# Antibody Fv edits against a YdgH/BhsA/McbA-like protein

The target was the YdgH/BhsA/McbA-like domain-containing protein from Thorsellia anophelis.

Target sequence: MNFFKIGLVMALTFMFSSVWAAELVEVQNGQRIGSIVESSHNGIEEGLARIAIQADEMGGKSYRITGINDNENGSFNIFAEVYR

Starting Fv, numbered sequentially along each chain: VH: QVQLVQSGAEVKKPGSSVKVSCKASGGNFSNGPLGWVRQAPGQGLEWVGSVQPFDGSTNYARKFQGRVTITADKSSNIAYMELTSLRFEDTAVYYCAREPYQKSGGSTIYYPNSLAVWGQGTTVTVSS VL: QSALTQPPSASGSPGQSVTISCTGTYNNIGNDNYVSWYQQHAGKVPKLMIFEDNKRPSGVPDRFSGSKSGNTASLTVSGLQAEDEADYYCSSNDYSTNELVFGGGTKLTVL

Folding the sequences together gives this model.
Amino acid sequence: MNFFKIGLVMALTFMFSSVWAAELVEVQNGQRIGSIVESSHNGIEEGLARIAIQADEMGGKSYRITGINDNENGSFNIFAEVYR
Amino acid sequence: QVQLVQSGAEVKKPGSSVKVSCKASGGNFSNGPLGWVRQAPGQGLEWVGSVQPFDGSTNYARKFQGRVTITADKSSNIAYMELTSLRFEDTAVYYCAREPYQKSGGSTIYYPNSLAVWGQGTTVTVSS
Amino acid sequence: QSALTQPPSASGSPGQSVTISCTGTYNNIGNDNYVSWYQQHAGKVPKLMIFEDNKRPSGVPDRFSGSKSGNTASLTVSGLQAEDEADYYCSSNDYSTNELVFGGGTKLTVL
């Protein structure tokens, strides 16, 4: 299942934002400082939440979900790029 | 432990093509870009291009645009670099390589614009 | 000609420190793009020594250090040992071409 909808990206940004939290964006808006691959076994939402936390820990100002790969066994690999 | 194992040496004639393979082991093929770097005899390192295995997107150095094709086959964990219209100056060792990474809990972090894991290299000789 | 300029050679005696420079332009190092450094022994594959200007991969000794200021990055090898004799390359992303670019290399000789 590929997961790149404008509406959902905006909703997740609000759900996971903090005063200093990295912003979820749809396009690269800065220098890439790294990327994250998250293996999620308890649904996509848990994996997306962990990506937001990891992007903050990397010092990112923003991050973009670049892909979601369904492993067809109840787990997902979620791909993100982190920007400053 | 990720390892990159490349195909064997090639001797080619000018005007022909070569296709070098790079097989990733250790189970993270789809997770980050795979780059190609060459080194002519006695010369420095030269970036050729890269591919993102999960969606097939590529970035080629302008010097090779139009002559290089880089692909990835997720089902086999093999990346390929094909260089066409070979010339004598294409004689080089061709390396595949991947970004450094760090595991952090359930996450794997890849750091851009650097190459930590290198294949053993594939010598391509263009000779009449 | 390389997009990043390195001295063609450098040398030092065992136990000394040697610094290798890597000078780029605003389009790469000067645009705050990360710099990496590679060591290559004769006939061997390159090995990443420094990434993100000053970070060491696991297994790289702390006598290798990196720094960056303006358009210039530096690799410092302290406590020089015979095994440090190798070619050293810097690299950075070039914003104008969106390519990874390398310096021409520096041959480090341990006297």

All structures and binding effects described here were predicted by computation, and none was measured.

## The heavy loops and light CDR-L1

Round 1 combined heavy G106Y with light Y34V. The glycine, in CDR-H3, had only grazed target V37, E38 and S39, while the tyrosine, in CDR-L1, had rested on target I33 and R84 and hydrogen-bonded to R84. The pair was computed to be strongly favorable and became the baseline. Heavy Y106 made a backbone hydrogen bond with target S39 and lay against H41 and R50, whereas light V34 had no stable contact. Longer backbone pairing with the target strand may have helped, but neither edit was tested alone.

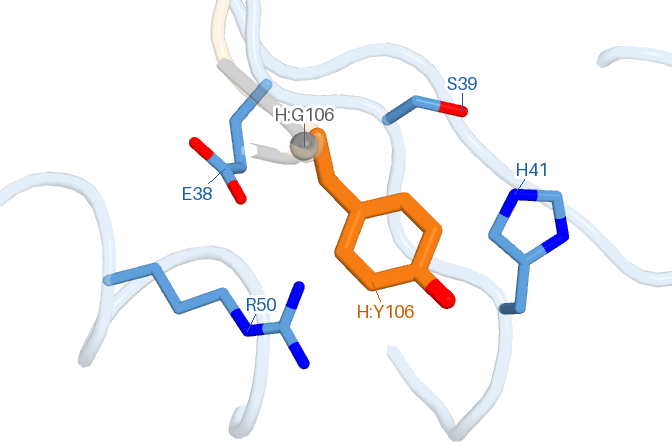
Heavy G106Y beside target E38, S39, H41 and R50, with the old side chain in gray, the new one in orange and target residues in blue. In every panel, a dashed line is a polar contact in that particular model; the text goes by what most predictions agree on, which may be fewer bonds.

Round 2 introduced heavy N31R, in CDR-H1, and heavy E99Y, in CDR-H3. The asparagine had leaned on target V37, and the glutamate had formed a salt bridge with target R32. Together the edits were predicted to be severely damaging. The complex could not be modelled reliably, so lost charge pairing and added bulk remained only possible causes.

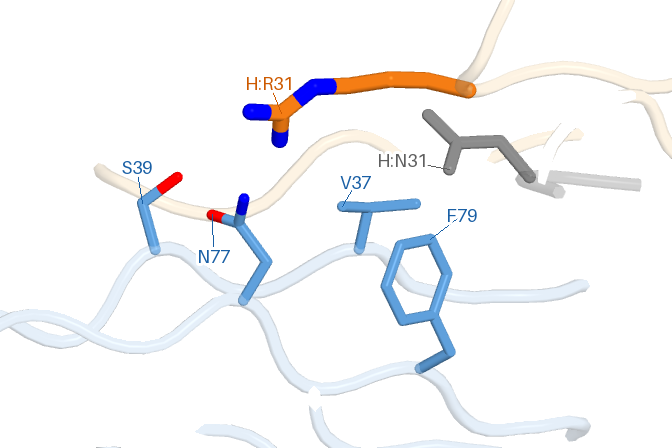
Heavy N31R with target V37, S39, N77 and F79.

Round 3 paired heavy E99Q, at that same salt bridge, with heavy Y106S, replacing the ring that lay on target H41 and R50. The result was computed to be unfavorable. Heavy S106 kept the backbone bond to target S39 and hydrogen-bonded to E38 and R50, but heavy Q99 found no lasting partner. Glutamine has glutamate's shape without its charge, suggesting that the attraction to target R32 mattered.

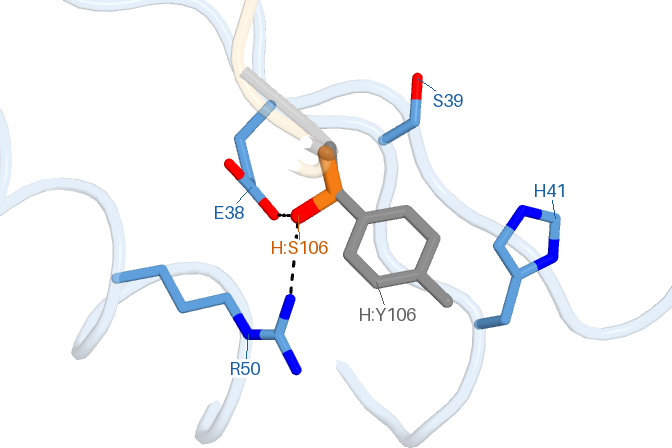
Heavy Y106S with target E38, S39, H41 and R50.

Round 4 tested light D32Q, at a CDR-L1 aspartate then in only marginal contact with target R84. The edit was predicted to be damaging. The glutamine hydrogen-bonded to R84, but heavy F54 and I109 lost their packing on target T66 and I36, respectively. A neutral hydrogen bond may have been a poor substitute for negative charge near the arginine.

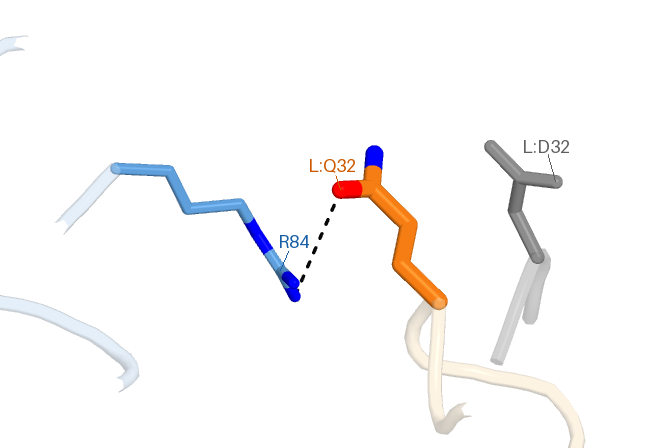
Light D32Q next to target R84.

Round 5 again replaced the ring beside target H41 and R50 through heavy Y106S, now with light N93S at a CDR-L3 position lacking stable target contact. This combination was predicted to be advantageous and was carried forward. Heavy S106 retained the S39 backbone bond and hydrogen-bonded to target E38, heavy S104 gained a bond to target Q54, and light S93 stayed unengaged. The ring thus appeared dispensable, making heavy E99Q the likelier culprit in round 3, although the credit here could not be divided.

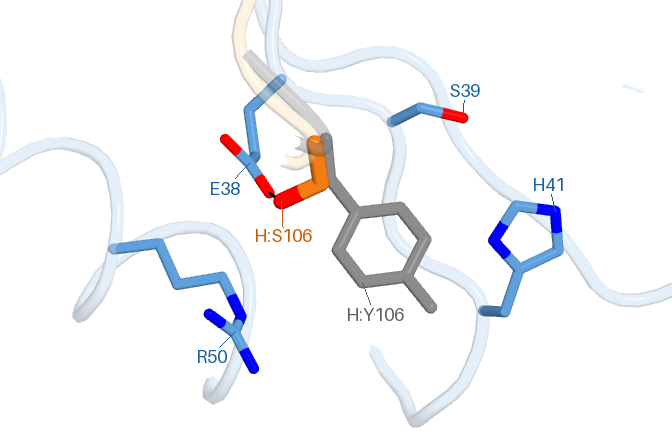
Heavy Y106S among target E38, S39, H41 and R50.

Round 6 tried light D32Y, where the aspartate now formed a salt bridge with target R84. The computed effect was unfavorable. The tyrosine merely lay against R84. Two neutral replacements had now fared worse, which pointed to a preference for an acid here.

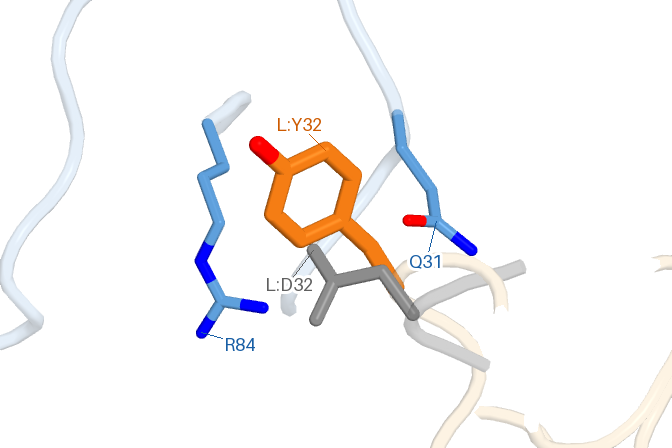
Light D32Y near target Q31 and R84, with the old binder laid onto the new pose.

## CDR-H3 along the target strand and helix

Round 7 brought together heavy I109T and P112D. The isoleucine had nestled against target I36 and the helix residues Q54 and M58, and the proline against target R32 and I33. The edits were predicted to be damaging. Heavy T109 kept I36 and M58 but lost Q54. Heavy D112 gained a backbone bond with target I33 and a salt bridge with R32, while heavy E99 lost its own bridge. The two acids may have competed for one arginine.

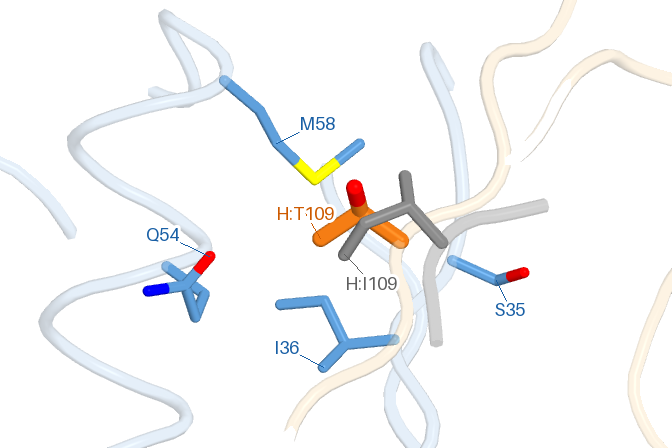
Heavy I109T with target S35, I36, Q54 and M58.

In round 8, heavy S106G removed the side chain bonded to target E38, and heavy P112T replaced the proline on target R32 and I33. This pair was computed to be highly unfavorable. Heavy G106 held no stable contact, and heavy T112 only skimmed target I33, G34 and M58. Between them, heavy I109 and Y110 also lost packing, suggesting that the loop had loosened along its length.

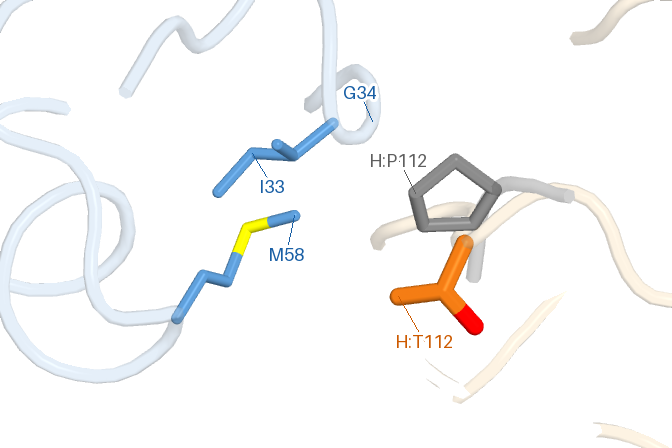
Heavy P112T near target I33, G34 and M58, with the old binder laid onto the new pose.

Round 9 made heavy Y110W, at a tyrosine that paired its backbone with target S35 and covered V37. The larger ring was predicted to be damaging. The backbone bond survived but the V37 contact did not, perhaps because the indole could not settle where the tyrosine had.

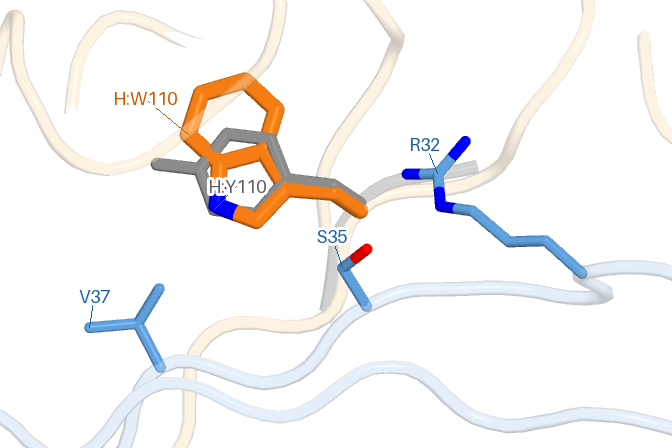
Heavy Y110W with target R32, S35 and V37.

Round 10 combined heavy S107R and T108P. The serine had hydrogen-bonded to target E38, and the threonine's backbone to that of target V37. The outcome was computed to be very unfavorable, and no trustworthy structure emerged. Proline has no amide hydrogen to donate and could have interrupted strand pairing, though the bulky arginine may also have contributed.

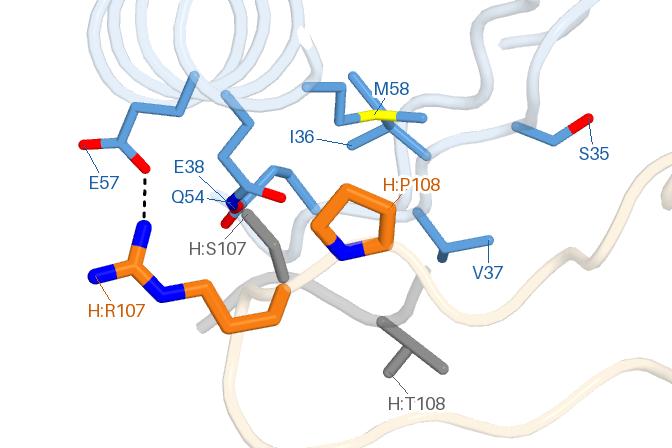
Heavy S107R and T108P with target S35, I36, V37, E38, Q54, E57 and M58.

## CDR-H2 and the two sides of the CDR-H3 hairpin

Round 11 joined heavy F54Y, at a CDR-H2 ring resting on target T66, with heavy S107N, at the serine bonded to target E38. These edits were predicted to be damaging. Heavy Y54 still touched T66, but heavy N107 exchanged E38 for packing on target I36 and Q54, and heavy I109 lost I36. The asparagine may have intruded on the isoleucine's space, although its effect was not isolated.

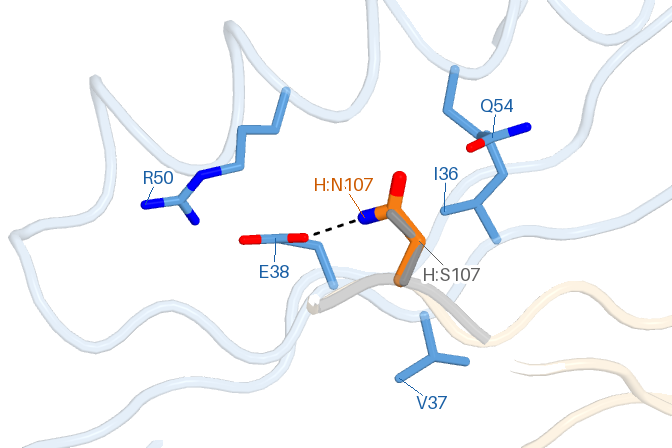
Heavy S107N with target I36, V37, E38, R50 and Q54.

Round 12 tested heavy P112I, at the proline on target R32 and I33, with light N33Y, at an asparagine that brushed target Q31. The pair was computed to be markedly unfavorable. Heavy I112 kept the proline's partners and light Y33 settled on Q31, while heavy I109 again lost target I36. These modest changes did not explain so large a penalty.

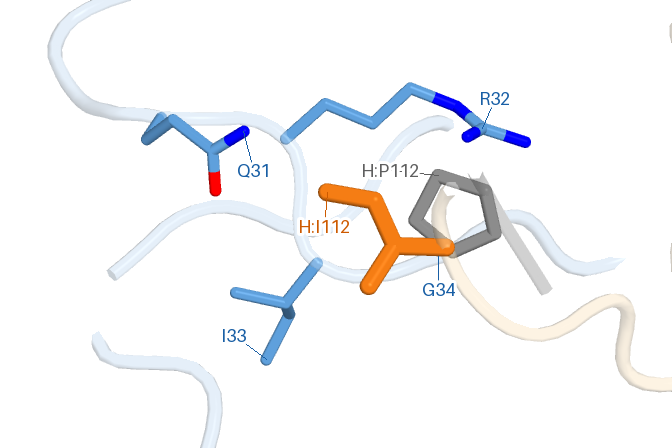
Heavy P112I with target Q31, R32, I33 and G34.

Round 13 made heavy D55T, at a CDR-H2 position without a persistent target contact. It was predicted to be tolerated, with essentially no change, and was not adopted. The threonine just reached target T66, consistent with a peripheral position.

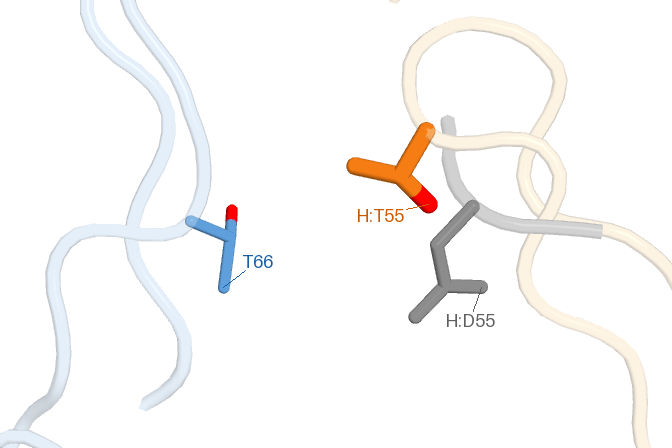
Heavy D55T beside target T66.

Round 14 tested heavy P112T alone, again replacing the proline on target R32 and I33. The prediction was that it was severely damaging. The threonine made only glancing contact with target I33, G34 and M58, and the binder shifted. Heavy S107 took over the target S39 backbone bond from heavy S106, and heavy E99 lost its salt bridge. A side chain branching so near the backbone may have pushed the loop out of register, and this edit alone could have accounted for round 8.

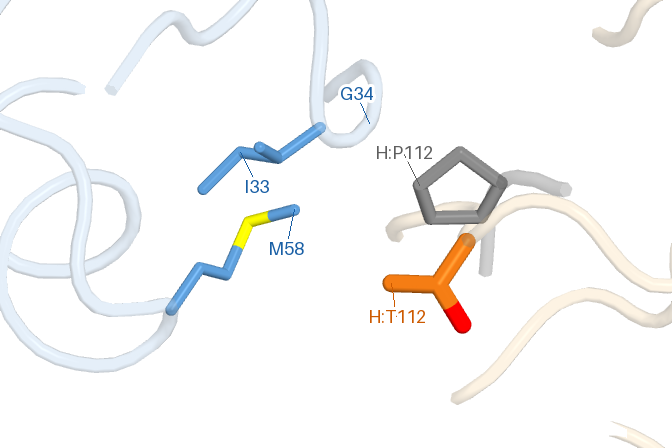
Heavy P112T near target I33, G34 and M58, with the old binder laid onto the new pose.

Round 15 replaced the same proline on target R32 and I33 through heavy P112G. This was computed to be strongly favorable and became the baseline. The glycine formed a backbone bond with target I33, heavy N113 bonded to the backbone of target R32, and heavy Y110 and light Y95 gained packing on target S35 and Q31, respectively. Heavy S104 lost its bond to target Q54. Glycine probably offered the amide hydrogen that proline lacked, without the bulk of threonine or isoleucine or the competing charge of aspartate.

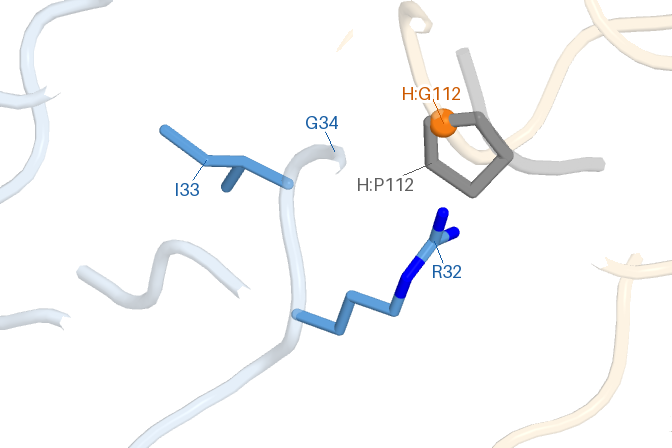
Heavy P112G with target R32, I33 and G34.

Round 16 combined heavy I109T, at the isoleucine on target I36, Q54 and M58, with heavy Y111H, at a ring in slight contact with target I33. The pair was predicted to be tolerated, bringing no clear change, and was not kept. Heavy T109 retained only M58, and heavy H111 remained marginal. Position 109 therefore seemed to have some latitude, which cast more suspicion on heavy P112D in round 7.

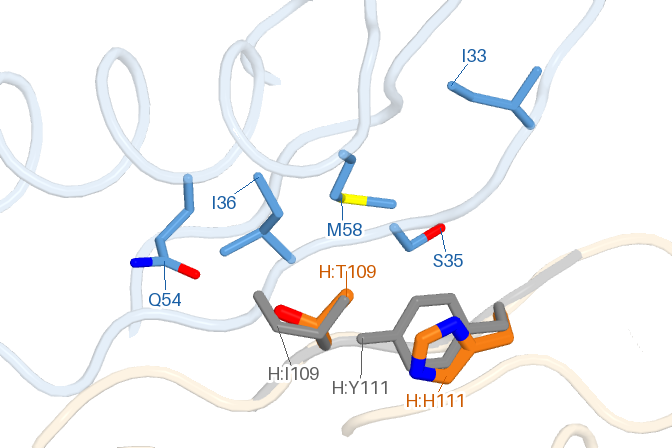
Heavy I109T and Y111H with target I33, S35, I36, Q54 and M58.

## The whole interface

The best design came from round 15 and carried heavy G106S and P112G with light Y34V and N93S. It was computed to be far more favorable than the start, with a confidently modelled interface.

Final sequence: VH: QVQLVQSGAEVKKPGSSVKVSCKASGGNFSNGPLGWVRQAPGQGLEWVGSVQPFDGSTNYARKFQGRVTITADKSSNIAYMELTSLRFEDTAVYYCAREPYQKSGSSTIYYGNSLAVWGQGTTVTVSS VL: QSALTQPPSASGSPGQSVTISCTGTYNNIGNDNVVSWYQQHAGKVPKLMIFEDNKRPSGVPDRFSGSKSGNTASLTVSGLQAEDEADYYCSSSDYSTNELVFGGGTKLTVL

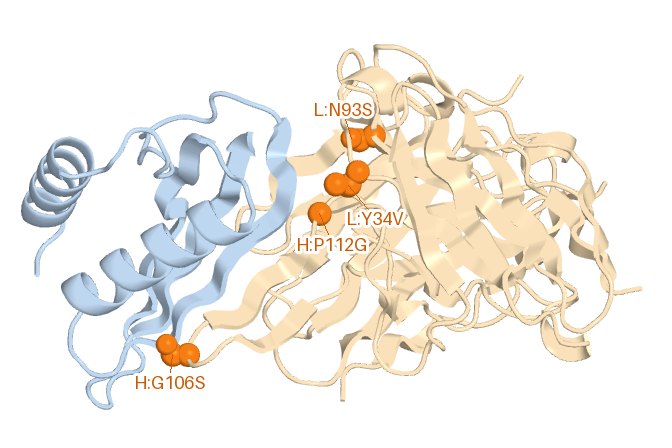
The final complex, with the target in pale blue, the binder in pale orange and side chains that differ from the start as orange spheres.

Above all, the predictions favored a CDR-H3 that ran along the target strand, with heavy S106, T108, Y110 and G112 pairing their backbones with target S39, V37, S35 and I33, respectively. Glycine was the preferred residue at heavy 112, tyrosine suited the V37 surface at heavy 110, and small hydroxyl side chains at heavy 106 and 107 served target E38. Heavy I109 covered target I36, Q54 and M58, though threonine was tolerated there in combination. Acids were favored at heavy 99, facing target R32, and at light 32, near target R84.

The predictions argued against neutralizing either acid or enlarging heavy 110 to tryptophan. They also disfavored threonine at heavy 112 and, less certainly because these edits came in pairs, isoleucine or aspartate there, proline at heavy 108 and larger side chains at heavy 107.